# Design review: a minibinder for immunity protein 27

The target was immunity protein 27 of a polymorphic toxin system from Pseudomonadota.

Target sequence: MNRKPNIKEAVLIGNWIEKDGSVIQDSVCEQIQWLIDSYFKLIDVNGNNWSALYKNPDDGSYWELTYPKSHMHGGGPPTLQRISEDEAYNRYNVGSSQ

Starting binder sequence: NKTEEEIIEEEEEKEFRKKAKEIIDAVEKIISGVDDKKEIKKIAYLGWEKIKRIFNRLKFKNGKLSSELLEEEENKLKEEVEKKLNQ

Computed backbone of the complex, before any changes:
């Protein structure tokens, strides 16, 4: 799903769903994948838990990718959540002292 | 004699290990020319995301791949990254 977040969206919660007897990613998982692969810019990574900080290039907002169900077989589906600039600076090396 | 299910399982495991090795080798090659620790971590993360996507594609198709298989490849990737970060 190649869709940018609208102005009111602050969290995108992916889910794995059953379809025709198989487990697949839902449309939000696909949207998250497109955002992180093609639109958002990767800023920093927490190598211990594989969470990541991204930036929306159009409005400068910060978005954190996490795996809230990381104990699931295969690591679980992603969540991409907008966080404040202060939270981004506290959790990641954004690198700016400006 | 192996059952049909066991043959499929072995082929999927072999396919996953091969693809994961290709990604880990590519990460190692790319980071060998990189000095910035933050950039090294980002390259490793992108490789890990690719490995997970492959694992889950195969797992969702058949459901037979073990969690230990994914953990083994995660550890191999982390070892390559740690060697680079600590050189």
């Amino acid at each position: 799903m190649n869709r940018k977040p609208n102005i009111k969206e602050a969290v995108l919660i992916g889910n794995w769903i059953e379809k025709d007897g198989s487990v697949i990613q839902d449309s939000v998982c696909e949207q998250i994948q497109w955002l992180i692969d093609s639109y958002f810019k990767l800023i920093d990574v927490n190598g211990n838990n594989w969470s990541a900080l991204y930036k929306n290039p159009d409005d400068g907002s910060y978005w954190e990718l996490t795996y809230p169900k990381s104990h699931m077989h295969g690591g679980g589906p992603p969540t991409l959540q907008r966080i404040s600039e202060d939270e981004a600076y506290n959790r990641y090396n954004v690198g700016s002292s400006q | 004699n192996k059952t049909e299910e066991e043959i499929i399982e072995e082929e999927e495991e072999k396919e996953f290990r091969k693809k994961a090795k290709e990604i880990i080798d590519a990460v190692e090659k790319i980071i060998s020319g990189v000095d910035d620790k933050k950039e090294i971590k980002k390259i490793a993360y992108l490789g890990w995301e690719k490995i997970k996507r492959i694992f889950n594609r195969l797992k969702f198709k058949n459901g037979k791949l073990s969690s230990e298989l994914l953990e083994e490849e995660e550890n191999k990737l982390k070892e390559e990254v740690e060697k680079k970060l600590n050189q």

All structures and binding effects described here were computed, and none was measured.

## 1. K52->R, R53->E, F60->S

These mutations in the binder's helix 2 gave a far poorer predicted binder than the start, with no reliable pose. R53 had formed a salt bridge with target D37, and F60 had rested on target W16 and V23, while K52 made little contact. Charge repulsion and lost hydrophobic packing may both have contributed.

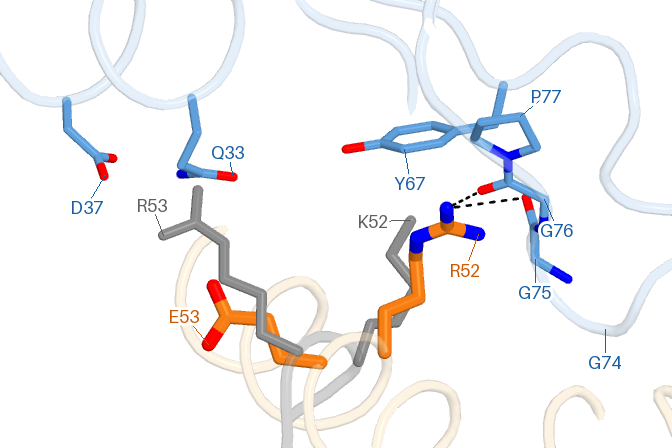
K52->R and R53->E near target Q33, D37, Y67 and G74, with old side chains gray, new ones orange and target residues blue. Here and below, any dashes link polar atoms that lie close in one sampled model; the description keeps to bonds found in a majority of the models.

## 2. R53->Q, F60->Q, S66->A

With R53->Q, F60->Q and the loop mutation S66->A, the candidate ranked far lower. Q53 hydrogen-bonded to target Q33 and Q60 to the backbone of target V23, while position 66 remained peripheral. The new bonds apparently could not replace the salt bridge and aromatic packing.

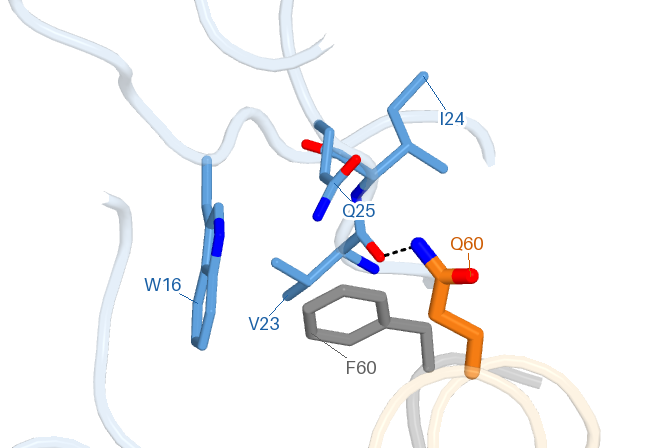
F60->Q beside target W16, V23, I24 and Q25.

## 3. Y45->M, E49->M

Y45->M and E49->M, both in helix 2, were predicted to be very damaging. Y45 had covered target L42, V45, W50 and A52 and hydrogen-bonded to target Y54, while E49 bonded to target Y67. Flexible methionines supply neither a ring nor comparable hydrogen bonds, which may explain why no dependable complex emerged.

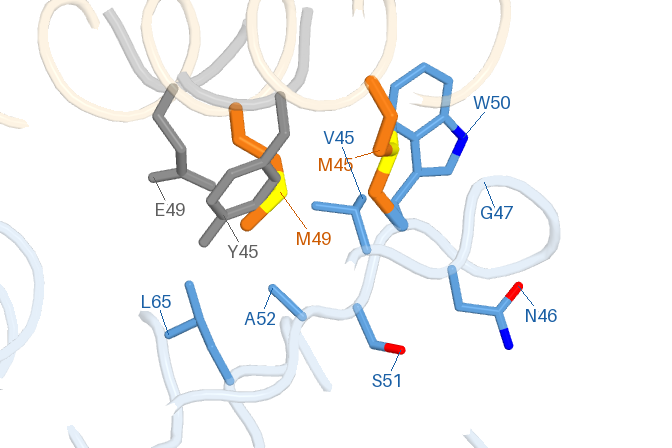
Y45->M and E49->M near target V45, W50, A52 and L65.

## 4. K38->F, W48->Y, K59->Y

The modelled interaction got much weaker with K38->F, W48->Y and K59->Y in helix 2. The new rings still met target D44, W50 and H73 respectively, but the lysines' hydrogen bonds to the target backbone disappeared. Binder Y45 also lost its contacts with target L42 and Y54, suggesting a wider disturbance.

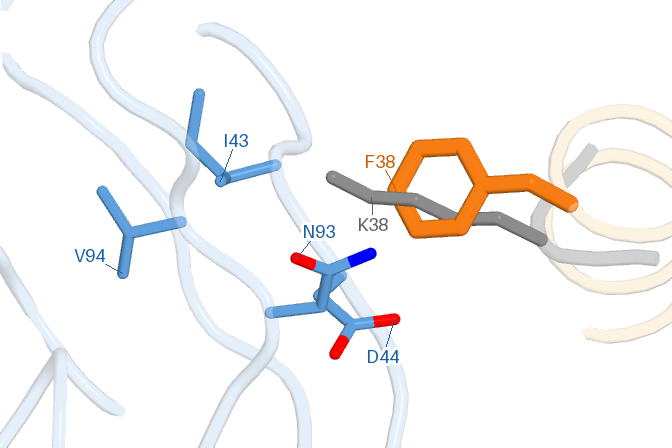
K38->F beside target I43, D44 and N93.

## 5. E49->P, L77->I, K78->E

Combining E49->P with L77->I and K78->E in helix 3 produced a far poorer predicted binder, whose placement was uncertain. Proline cannot reproduce E49's bond to target Y67 and may have distorted helix 2. Shortening K78, which had lain against target W50, could have added to the cost.

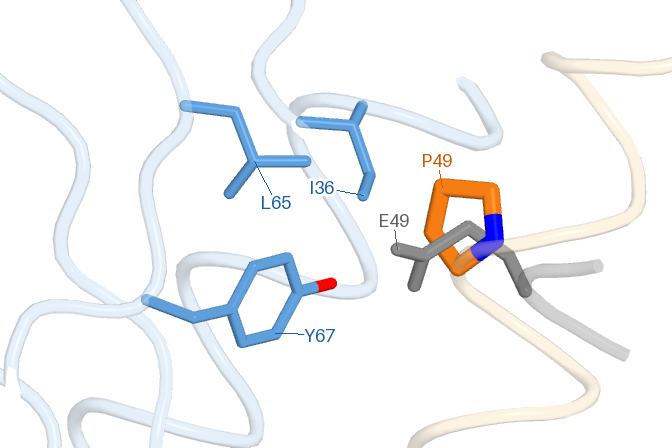
E49->P near target I36, L65 and Y67.

## 6. L46->I, L70->F, K78->E

The candidate carrying L46->I, L70->F and K78->E ranked far lower and had no trustworthy pose. The original residues had contacted target L42, G74 and W50 respectively. Altered branching, extra bulk or reversed charge could each have spoiled the fit.

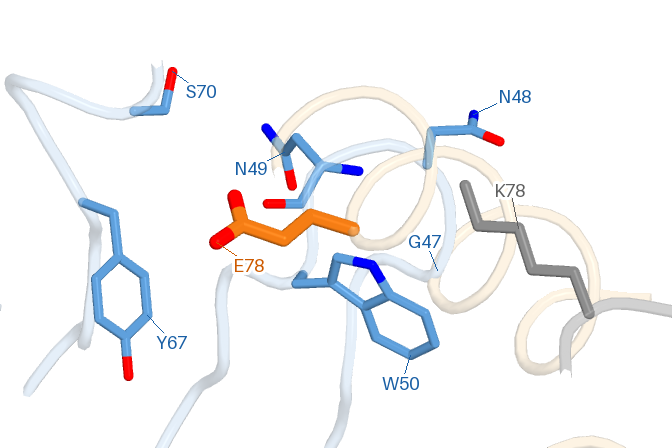
K78->E, overlaid on the earlier design's pose, near target G47, N48 and W50.

## 7. Y45->P, K59->Y, K78->N

Together, Y45->P, K59->Y and K78->N were predicted to be severely damaging, leaving the binding geometry unresolved. Proline removed the ring from the hydrophobic patch around target V45 and probably strained helix 2. The replaced lysines had contacted target H73 and W50, so proline may not have acted alone.

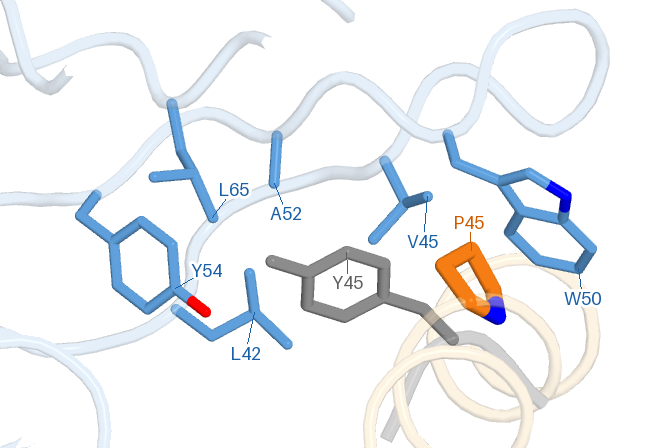
Y45->P, overlaid on the earlier design's pose, among target L42, V45, W50 and Y54.

## 8. L46->R, E49->V, F60->V

L46->R, E49->V and F60->V weakened the modelled interaction greatly. R46 still lay against target L42, and V60 against target W16 and V23, adding I24. However, V49 could not hydrogen-bond to target Y67, and binder Y45 lost target L42 and Y54 while gaining other contacts. The trouble may have centred on this stretch of helix 2.

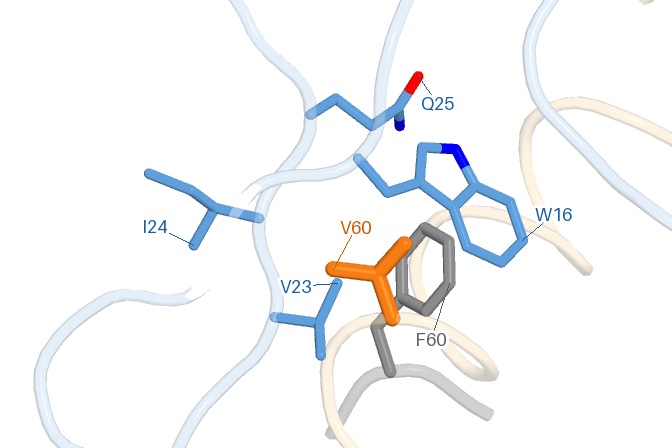
F60->V beside target W16, V23 and I24.

## 9. K41->R, K59->F, F60->M

K41->R, K59->F and F60->M in helix 2 gave a better predicted binder, which replaced the start as the running best. Whereas K41 had only grazed target V45, arginine bonded to its backbone and formed a salt bridge with target D44. F59 kept the packing against target H73 without the hydrogen bond, and M60 spanned target W16, V23 and Q25. Arginine's branched, charged tip is a plausible source of the gain, though no candidate isolated it.

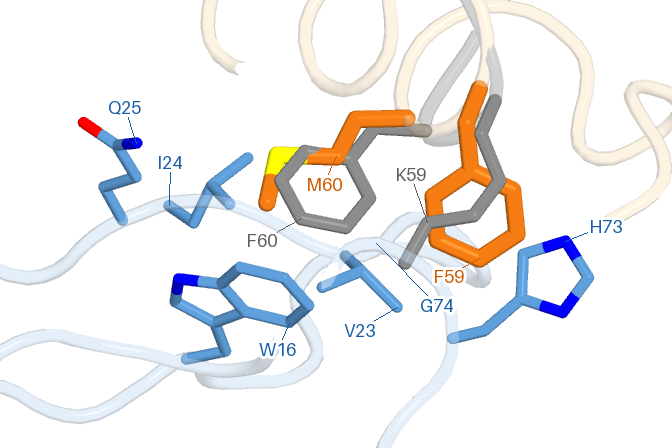
F60->M and K59->F near target W16, V23, Q25 and H73.

## 10. K38->H, E49->N, E74->A

Against the new running best, K38->H, E49->N and E74->A ranked far lower, without a credible pose. K38 had bonded to the backbone of target I43 and N93, E49 to target Y67, and E74 in helix 3 to target W50. The shorter replacements probably could not maintain these links.

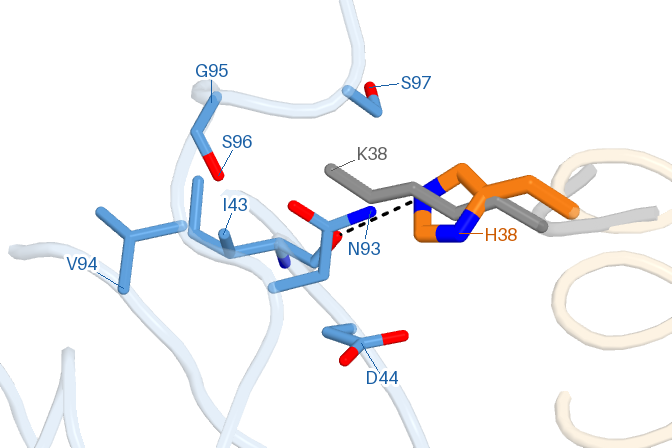
K38->H near target I43, D44, N93 and G95.

## 11. R41->N, F59->Y, L65->V

The modelled interaction got weaker with R41->N, F59->Y and the loop mutation L65->V. N41 lost the bonds to target D44 and V45, and the loop lost its backbone hydrogen bond to target H73. Y59 added contact with target W16, apparently too little to compensate.

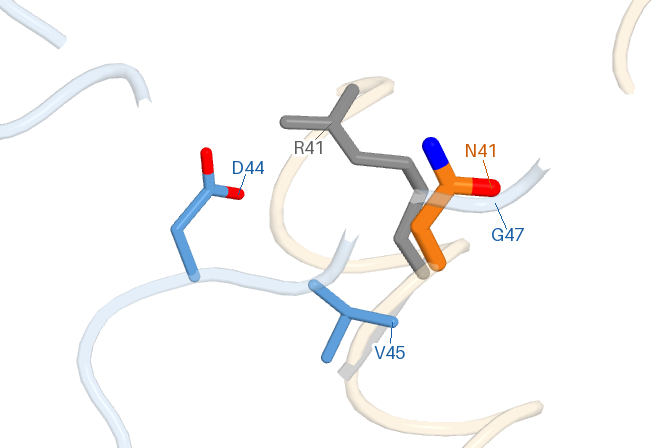
R41->N beside target D44, V45 and G47.

## 12. D36->V, R41->Y, L65->M

A far poorer predicted binder resulted from D36->V, R41->Y and L65->M, and it could not be placed reliably. Tyrosine cannot form R41's salt bridge with target D44. The loop mutations may also have mattered, since D36 had touched target Q98 and binder L65 had bonded to target H73.

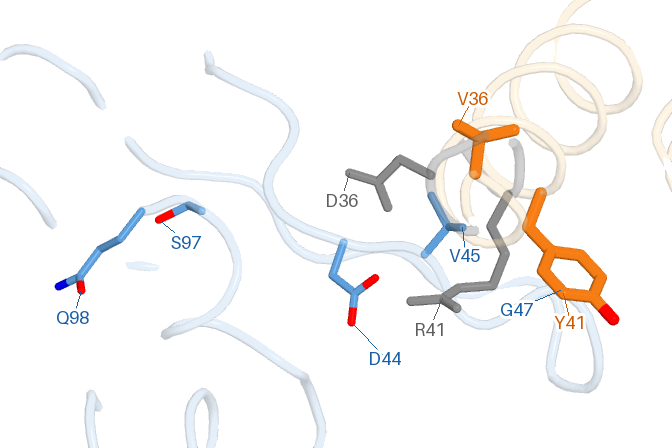
R41->Y and D36->V near target D44, V45, S97 and Q98.

## 13. E49->Q, K78->R

E49->Q with K78->R was predicted to be tolerated, ranking about level with the running best, and was not carried forward. Q49 preserved the bond to target Y67, suggesting that reach and hydrogen bonding mattered more there than charge. R78 stayed against target W50 and bonded to the backbone of target G47 and N48, without a net benefit.

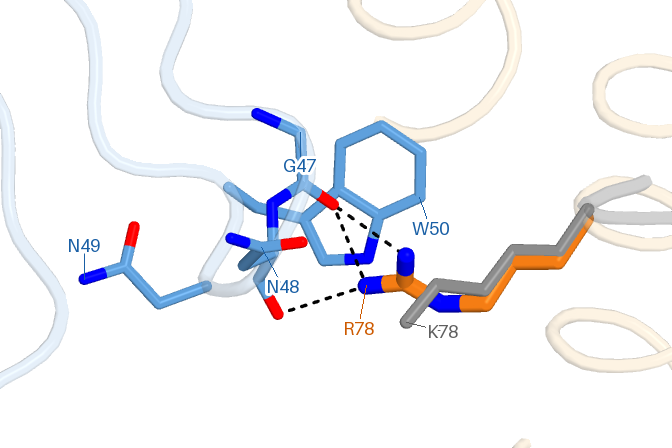
K78->R beside target G47, N48 and W50.

## 14. Y45->F, S67->N

Y45->F and S67->N were predicted to be advantageous, and both entered the running best. F45 gave up contact with target Y54 but kept the rest of the hydrophobic patch and reached target L65, so the hydroxyl appeared dispensable. In helix 3, N67 settled against target H73, which serine had only brushed, and bonded to the backbone of target G74. Either mutation, or both, could account for the gain.

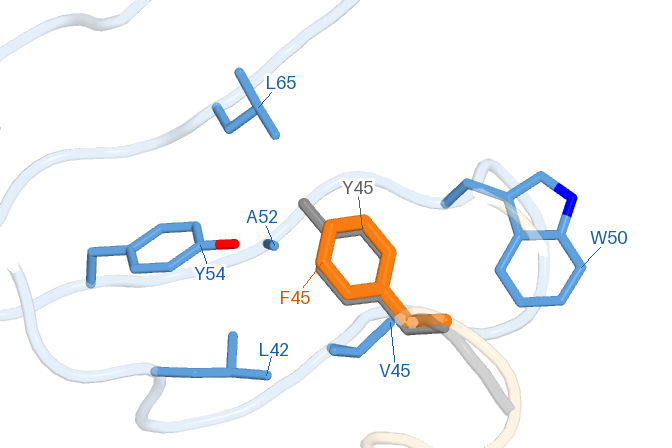
Y45->F among target L42, V45, W50, A52, Y54 and L65.

## 15. K42->G, L77->Y

With K42->G and L77->Y, the candidate ranked lower than the updated running best. Y77 maintained contact with target W50, but glycine surrendered the packing against target L42, and binder R41 lost its bond to target V45. Glycine's flexibility may have loosened helix 2.

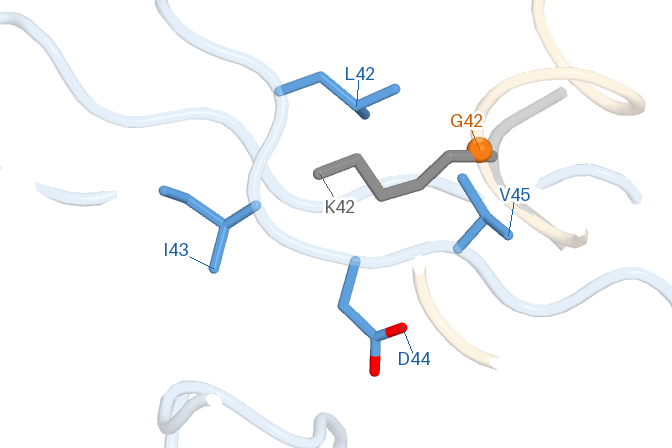
K42->G beside target L42, I43, D44 and V45.

## 16. R41->M, K52->A

R41->M and K52->A made the modelled interaction far weaker, with no convincing pose. Methionine is long but cannot reproduce arginine's polar links to target D44 and V45. K52 had only skimmed target Y67 and G74, making position 41 the likelier cause, although the mutations were not separated.

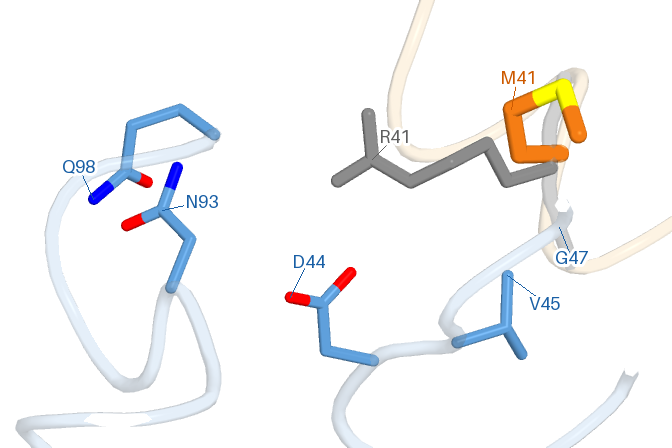
R41->M near target D44, V45 and N93.

## 17. F16->P, S66->D

The pair F16->P and S66->D was predicted to be damaging. F16, in helix 1, had no lasting target contact, and S66 had only a marginal one with target H73, so direct contacts explained little. Binder F55 lost its packing against target H73 and G74, perhaps through a change in the fold or loop.

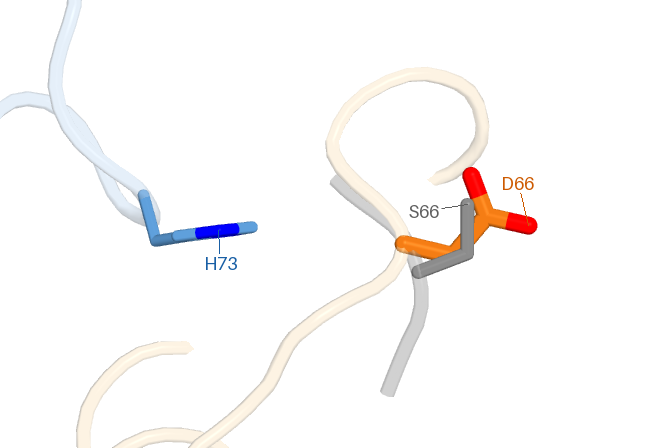
S66->D near target H73.

## 18. K37->R, F45->K, E49->D

K37->R, F45->K and E49->D yielded a poorer predicted binder. Position 37, early in helix 2, stayed peripheral. K45 bonded to target Y67 but no longer covered target L42, A52 or L65, while D49 scarcely reached Y67. A charge on the hydrophobic patch and a shortened acid probably both fitted less well.

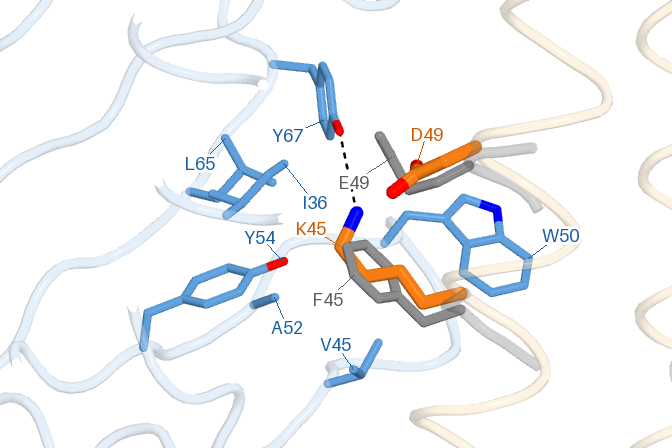
F45->K and E49->D near target V45, W50, L65 and Y67.

## The resulting design

Candidate 14 ranked highest overall, carrying K41->R, Y45->F, K59->F, F60->M and S67->N.

Final binder sequence: NKTEEEIIEEEEEKEFRKKAKEIIDAVEKIISGVDDKKEIRKIAFLGWEKIKRIFNRLFMKNGKLSNELLEEEENKLKEEVEKKLNQ

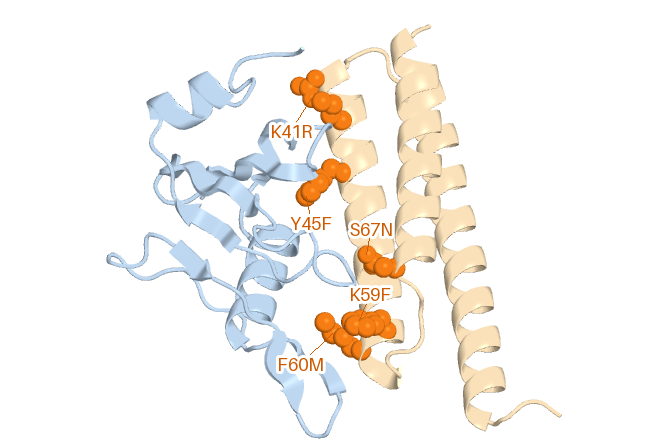
The whole final complex, with the target pale blue, the binder pale orange and side chains that differ from the start as orange spheres.

## What the predictions favored

Helix 2 carried most of the interface. The predictions favored an aromatic ring at binder position 45, on the patch around target V45 and W50. Around it they favored arginines at 41 and 53, facing target D44 and D37, lysine at 38 for bonds to the target backbone, and glutamate or glutamine at 49 to reach target Y67.

Further along, the preferred combination placed hydrophobic M60 against target W16 and V23, F59 against target H73, and N67 within hydrogen-bonding reach of target G74. Lysine or arginine at binder position 78 suited the surface beside target W50.

The predictions argued against proline or glycine in the helices, uncharged replacements at 41, lysine at 45, shorter or nonpolar residues at 49, polar residues at 60, and acids at 53 or 78. Every candidate combined mutations, so these preferences for individual positions remain inferences.